# A helical minibinder on the sheet and loops of uS11

The binder covers a face of small ribosomal subunit protein uS11 formed by β-strands and their surrounding loops. The strands present tryptophan, histidine, isoleucine and threonine side chains, while the loops offer exposed backbone and several positive charges.

Target sequence: MAKTNNAKTVSTSEKKRKQKKFNIQKAQAHIHASFNNTIITITNEKGEAITWSSGGALGYKGSKKSTPFVAQQAAASCAKILKDYGVQEISIFVKGLGPGREAAIRGIQGTGLAVLSIKDVTSAPHNGCRAPRAPRK

Starting binder, 70 residues in three helices: SPREARRAVREFKRELRILYARRGEMSAEEFERRLQRIYEKYLAKMRRAGMSVHETLSVMFEALQRAEAQ

Computed backbone of the complex, before any changes:
């Protein structure tokens, strides 16, 4: 009797797909990078917040709080949540010239989301586009 | 409504001022928890009051910078 018939059938039936909320496939990342902090807020296309992160929210303290490394980790945290929600495309809006600016952008790109655009909104809008004046007089 | 939006901004600034003034009376963990709750609450209120996402985030970022400077 050299036959061993161990139950090799693993319990694969409990492999359920992750529960996901259906969301739009496109999201927006709003990066505000000052010299003191980097704050990242993720919204859908309507501007409703999905999640946000910052160096302080990650628990960093002391002199490391405003470093590019911490900004990258904040961005990666947000991007991870985006992937869990099924987001595939993201548009990036960045404001400010702080040291976390580029690291935050790279942190979002490193998660494999399709980056549709990166727009710098640091400068205030001018007459480059017509400002439609509402009849609010 | 513009009136609701202005009230939400004023309340946010006041809540931040109170929290930051009492920062030395609580742990860093408790401070962060309260700050996160305030941030989420007022983001939703300003958006519901009709403020655009750009307006809302700019106002909140500016208020946070001021509170930290106090």
């Amino acid at each position: 009797m050299a036959k061993t018939n161990n139950a090799k059938t693993v319990s694969t039936s409990e492999k359920k797909r992750k529960q996901k909320k259906f969301n739009i496939q496109k999201a927006q990342a709003h990066i505000h990078a000052s010299f003191n902090n980097t704050i990242i807020t993720i919204t859908n296309e309507k501007g409703e917040a999905i999640t946000w992160s910052s160096g302080g929210a990650l628990g960093y303290k002391g002199s490391k709080k405003s470093t590019p490394f911490v900004a990258q980790q904040a961005a990666a945290s947000c991007a991870k949540i985006l992937k869990d929600y099924g987001v595939q495309e993201i548009s990036i809006f960045v404001k400010g010239l702080g040291p976390g600016r580029e690291a935050a952008i790279r942190g979002i790109q490193g998660t494999g989301l399709a980056v549709l655009s990166i727009k710098d909104v640091t400068s205030a809008p001018h007459n480059g586009c017509r400002a439609p004046r509402a009849p609010r007089k | 409504s513009p009136r609701e939006a202005r009230r939400a901004v004023r309340e946010f600034k006041r809540e931040l001022r109170i929290l930051y003034a009492r920062r030395g009376e609580m742990s860093a963990e408790e401070f962060e928890r309260r700050l996160q709750r305030i941030y989420e609450k007022y983001l939703a209120k300003m958006r519901r009051a009709g403020m655009s996402v750009h307006e809302t985030l700019s106002v909140m970022f500016e208020a946070l910078q001021r509170a930290e400077a106090q």

All the structures here are computed, and every outcome is a calculated assessment of the interface rather than a measurement. Swaps are always in the binder, and each variant is built on the current lead, initially the starting design.

## Helix 3 and the interface edges

What does V53E/S58T do to the starting design?

Prediction: Modelled affinity decreases. Binder V53 rests on target G47, and binder S58 hydrogen-bonds to target K95. The variant cannot be placed reliably, so the idea that glutamate's charge suits valine's site poorly remains an inference.

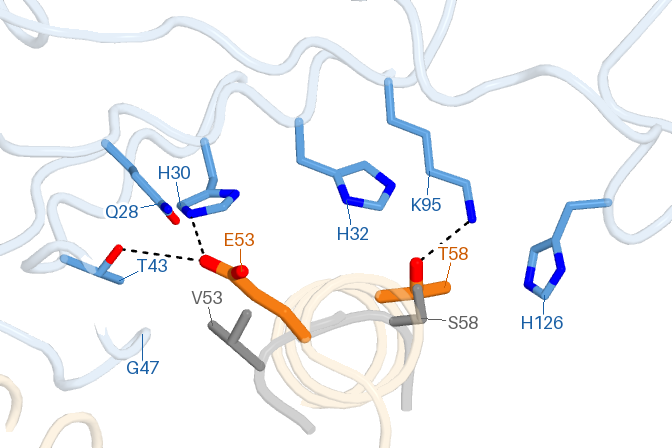
V53E/S58T near target H30, G47 and K95, with old side chains gray, new ones orange and target residues blue. Dashes in these pictures mark polar contacts in a single prediction; only those that persist from model to model count as bonds in the text.

And S58T alone?

Prediction: Computed binding is essentially unchanged. Threonine keeps a hydroxyl, though the pose is too uncertain to say whether it reaches target K95. This points to V53E as the likelier cause of the previous loss. Neither swap is kept.

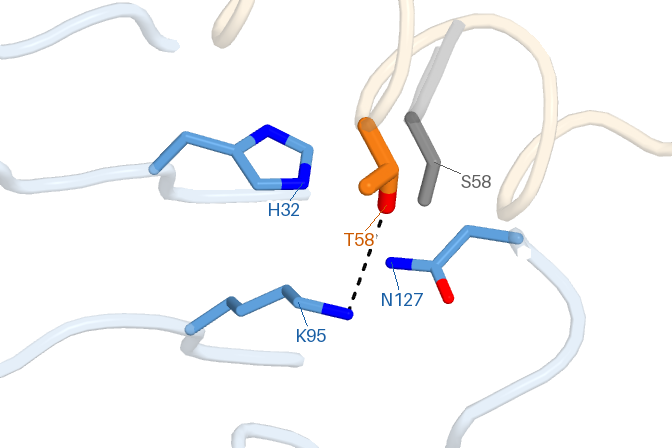
S58T beside target H32, K95 and N127.

What if E32D/Q65N shortens two polar side chains?

Prediction: Expected affinity holds steady, and the starting design stays. Both original residues only graze the target. In a shifted pose, binder D32 lies against target A57 and binder N65 hydrogen-bonds to target S34, so added contacts need not bring a benefit.

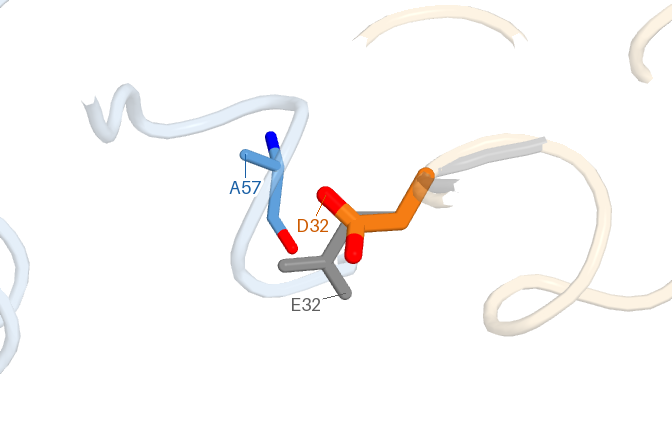
E32D near target A57, with the old binder laid onto the new pose.

## Helix 2 around target W52

How does E40M fare?

Prediction: Modelled affinity increases, making this the current lead. Glutamate only brushes target W52, whereas methionine settles against target A49. A flexible, nonpolar side chain probably suits this hydrophobic patch better than a carboxylate that prefers water.

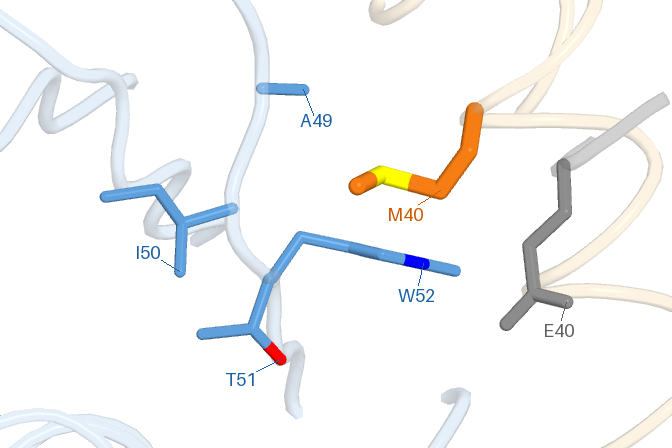
E40M among target A49, I50, T51 and W52.

One helical turn away, what comes of Q36S?

Prediction: Computed binding is improved, and S36 joins M40 in the current lead. Glutamine leans on target W52; serine keeps that contact and adds a hydrogen bond to it. The shorter side chain plausibly positions its polar group better, with less flexibility to give up.

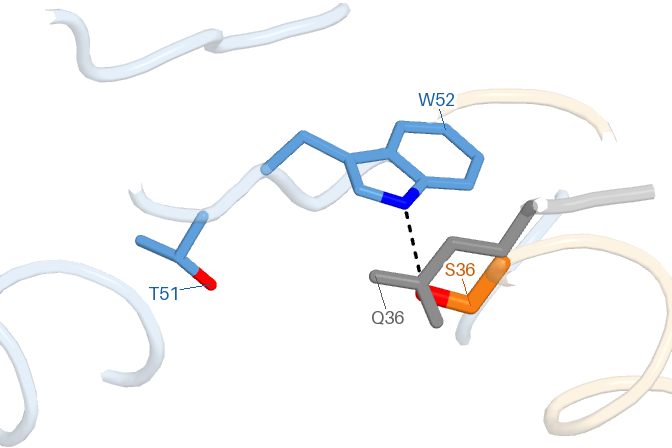
Q36S beside target T51 and W52.

What follows from L35V/L43R/S58N?

Prediction: Expected affinity decreases sharply, and the swaps are dropped. In the current lead, binder L35 covers target W52, binder L43 meets target A49, and binder S58 bonds to target K95. No dependable pose emerges for the variant. Shrinking one leucine and replacing another with a charge may spoil the packing, but no single swap can be blamed.

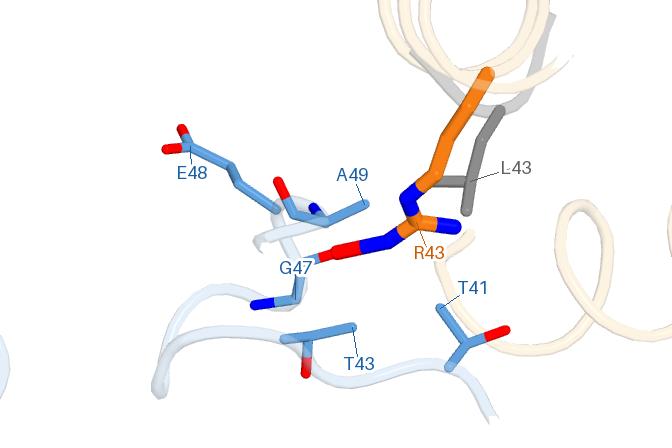
L43R near target T41, E48 and A49.

## Helix 3 and the flanking loops

Does moving a side-chain branch with L64I matter?

Prediction: Modelled binding is about the same, so leucine stays. Isoleucine sits against target I39, which leucine merely skims, but the closer fit brings no evident advantage here.

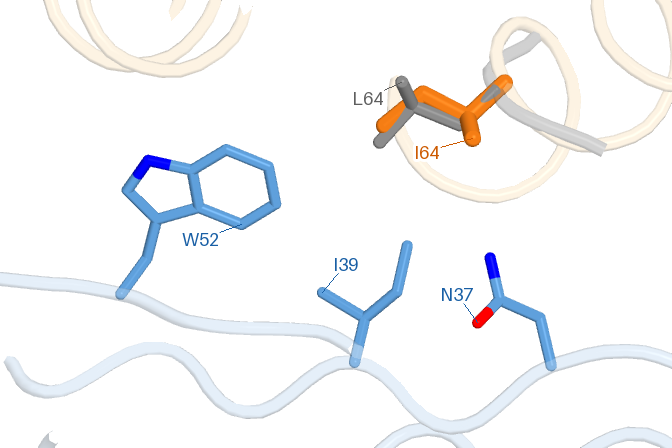
L64I near target N37, I39 and W52.

What about E55Y/F61S, which adds one ring and removes another?

Prediction: Computed affinity increases, and both swaps enter the current lead. Binder E55 has no stable partner, while tyrosine lightly touches target H126. Binder F61 spans target H32, S34 and I39, of which serine retains only H32. Elsewhere, binder M40 gains target I50. This comparison alone cannot divide the credit.

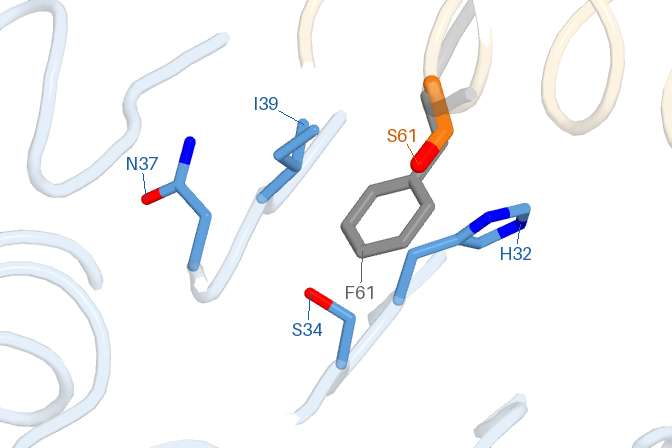
F61S facing target H32, S34, N37 and I39.

Where does R47N/E68H take the design?

Prediction: Expected binding is greatly reduced, so the current lead stands. Binder R47 hydrogen-bonds to the backbone of target K46 and G47; binder E68 bonds to target N37 and forms a salt bridge with target K65. The pose shifts, and both replacements make only glancing contacts. Losing both polar attachments together may explain the drop.

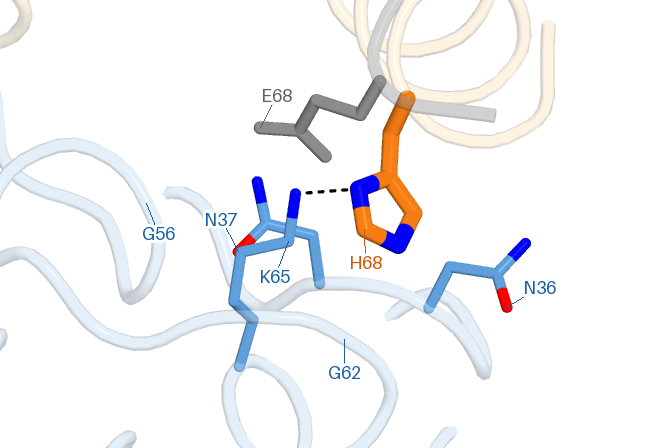
E68H near target N36, N37 and K65.

Suppose three positions become leucine, in R23L/S52L/S58L?

Prediction: Modelled affinity decreases, and none is retained. R23L removes a like-charge approach to target K61, but also the packing against it. S52L loses a faint contact with target N127, and S58L cannot keep the side-chain hydrogen bond to target K95. These losses apparently outweigh any relief from repulsion.

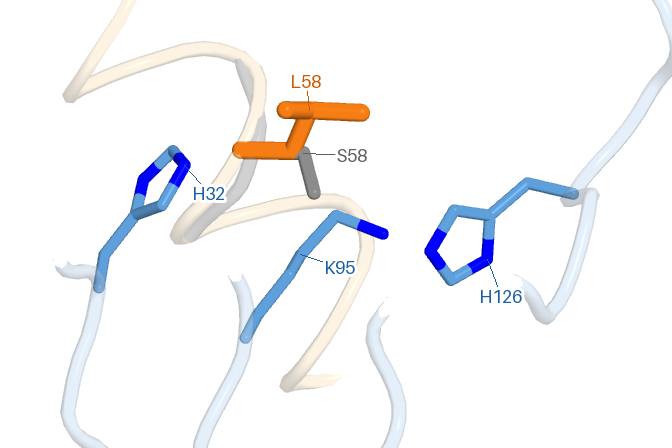
S58L beside target H32, K95 and H126.

What happens when S61F restores the ring while binder Y55 stays?

Prediction: Computed binding is reduced, so serine remains. Phenylalanine extends beyond target H32 to S34 and I39, but binder M40 loses target I50. In this setting, bulk on helix 3 may compromise the seating of helix 2.

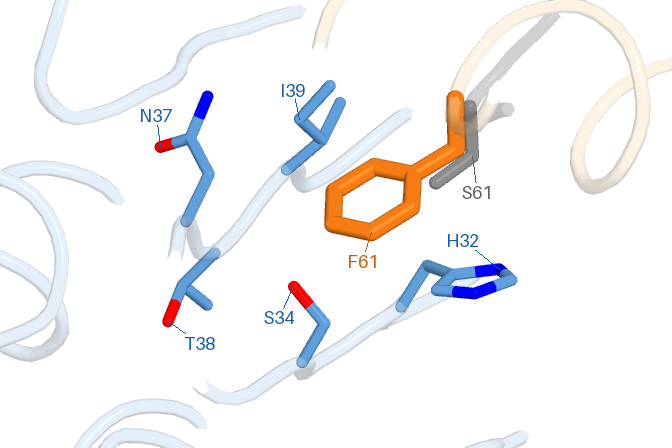
S61F facing target H32, S34 and I39.

## Target T41 and the K46–G47 loop

How does the interface respond to Y39M?

Prediction: There is a large decrease in expected affinity. Binder Y39 hydrogen-bonds to target T41 while lying against target W52. Methionine has neither hydroxyl nor ring, and the variant's placement is unresolved. Tyrosine stays.

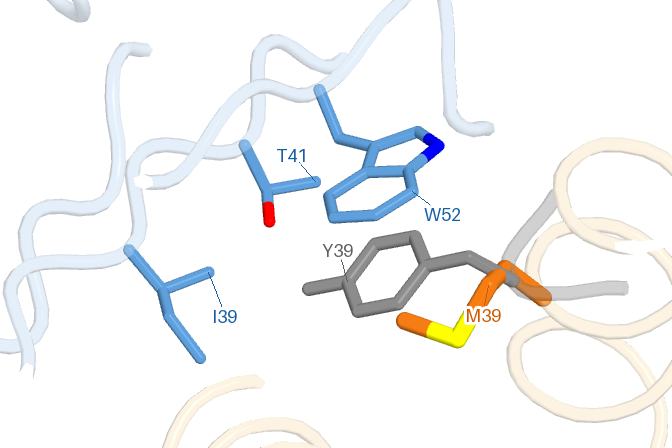
Y39M near target I39, T41 and W52.

And with a polar ring there, in Y39H?

Prediction: Modelled binding is again greatly reduced, and tyrosine is kept. Histidine still contacts target W52 but loses the bond to target T41. Together, the two replacements suggest that tyrosine's reach and hydroxyl matter beyond packing alone.

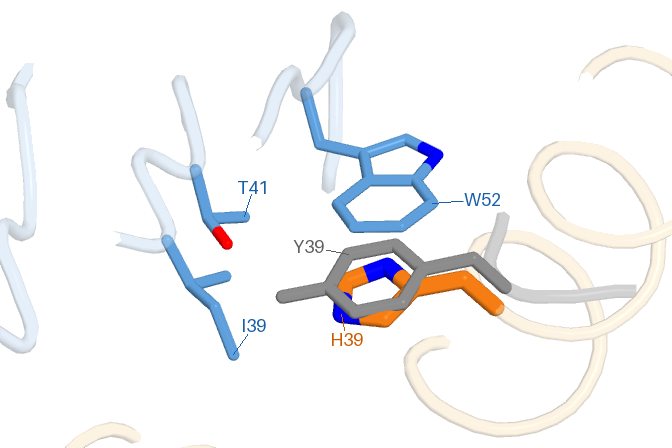
Y39H near target I39, T41 and W52.

What does reversing a charge with R47D do?

Prediction: Computed affinity decreases, so arginine stays. Aspartate gives up the bonds to the backbone of target K46 and G47 and sits near negatively charged target E48. Those costs seem to exceed the value of a new salt bridge and backbone hydrogen bond with target R130, plus contacts gained elsewhere with target H32, G128 and C129.

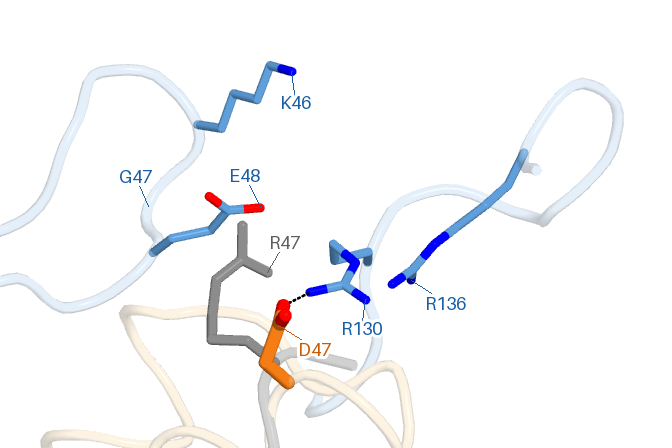
R47D among target K46, G47, E48 and R130.

## Target I39 and the peripheral loops

What results from combining S61F/L64I/E68A?

Prediction: Expected binding is improved, and all three swaps pass into the current lead. In a shifted pose, binder F61 reaches past target H32 to A33, S34, N37 and I39, while binder position 64 trades target W52 for I39 and L58. Alanine forfeits glutamate's links to target N37 and K65. Binder Y20 and R23 gain hydrogen bonds to the backbone of target L58 and G59, although binder E32 and M40 lose target A57 and I50.

Since neither S61F nor L64I helps alone, releasing E68 may permit a pose that suits them, but E68A is never tested by itself.

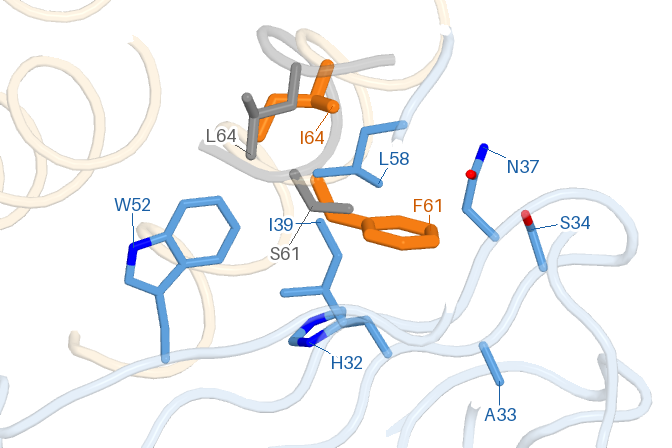
S61F/L64I against target H32, S34, I39, W52 and L58.

Does G50L, in a binder loop, make a difference?

Prediction: Modelled affinity decreases, and glycine is retained. Neither residue steadily touches the target, so direct contacts do not explain this. The pose shifts: binder R47 gains packing against target G47, while binder F61 and I64 lose target A33 and L58. Glycine may allow a turn that positions helix 3.

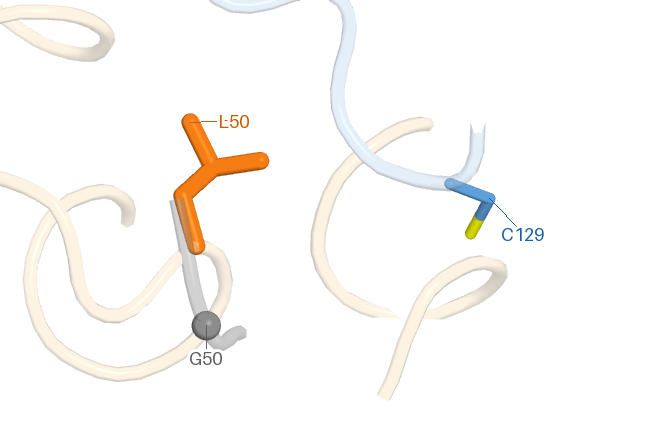
G50L with target C129.

## The whole interface

The best design carries Q36S/E40M/E55Y/L64I/E68A. Its interface is confidently modelled, and its predicted binding is greatly improved over the start.

Final sequence: SPREARRAVREFKRELRILYARRGEMSAEEFERRLSRIYMKYLAKMRRAGMSVHYTLSVMFEAIQRAAAQ

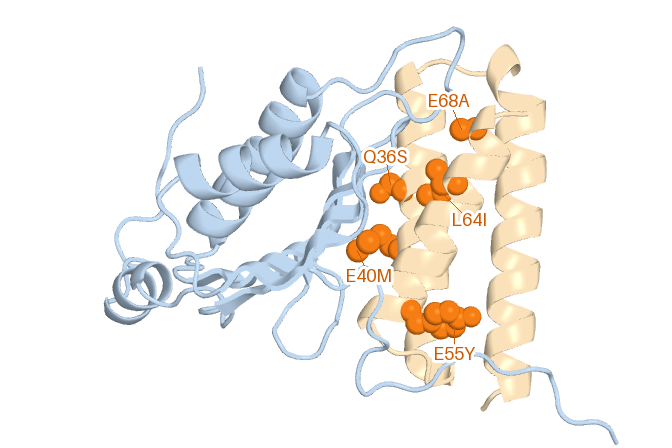
The final complex, with the target pale blue, the binder pale orange and side chains that differ from the start as orange spheres.

On helix 2, the predictions favor tyrosine at 39 to bridge target T41 and W52, a small hydrogen-bonding residue at 36, and nonpolar side chains at 35, 40 and 43 over target W52 and A49. Arginine at 47 holds the target's loop backbone, and glycine suits the turn at 50.

On helix 3, they favor nonpolar residues at 53 and 57 beside target H30, and a small hydroxyl-bearing residue at 58 facing target K95. Position 61 depends on its neighbors: serine is preferred with binder L64 and E68, while phenylalanine features in the best design with I64 and A68. In that pose, binder Y20, R23 and F31 also engage the target's L58–Y60 loop.

The predictions argue against replacing binder Y39 or placing an acid at 47 and, less certainly, against charges at 43 or 53. They also caution against judging a swap by its own contacts, since a local gain can accompany a loss on the neighboring helix.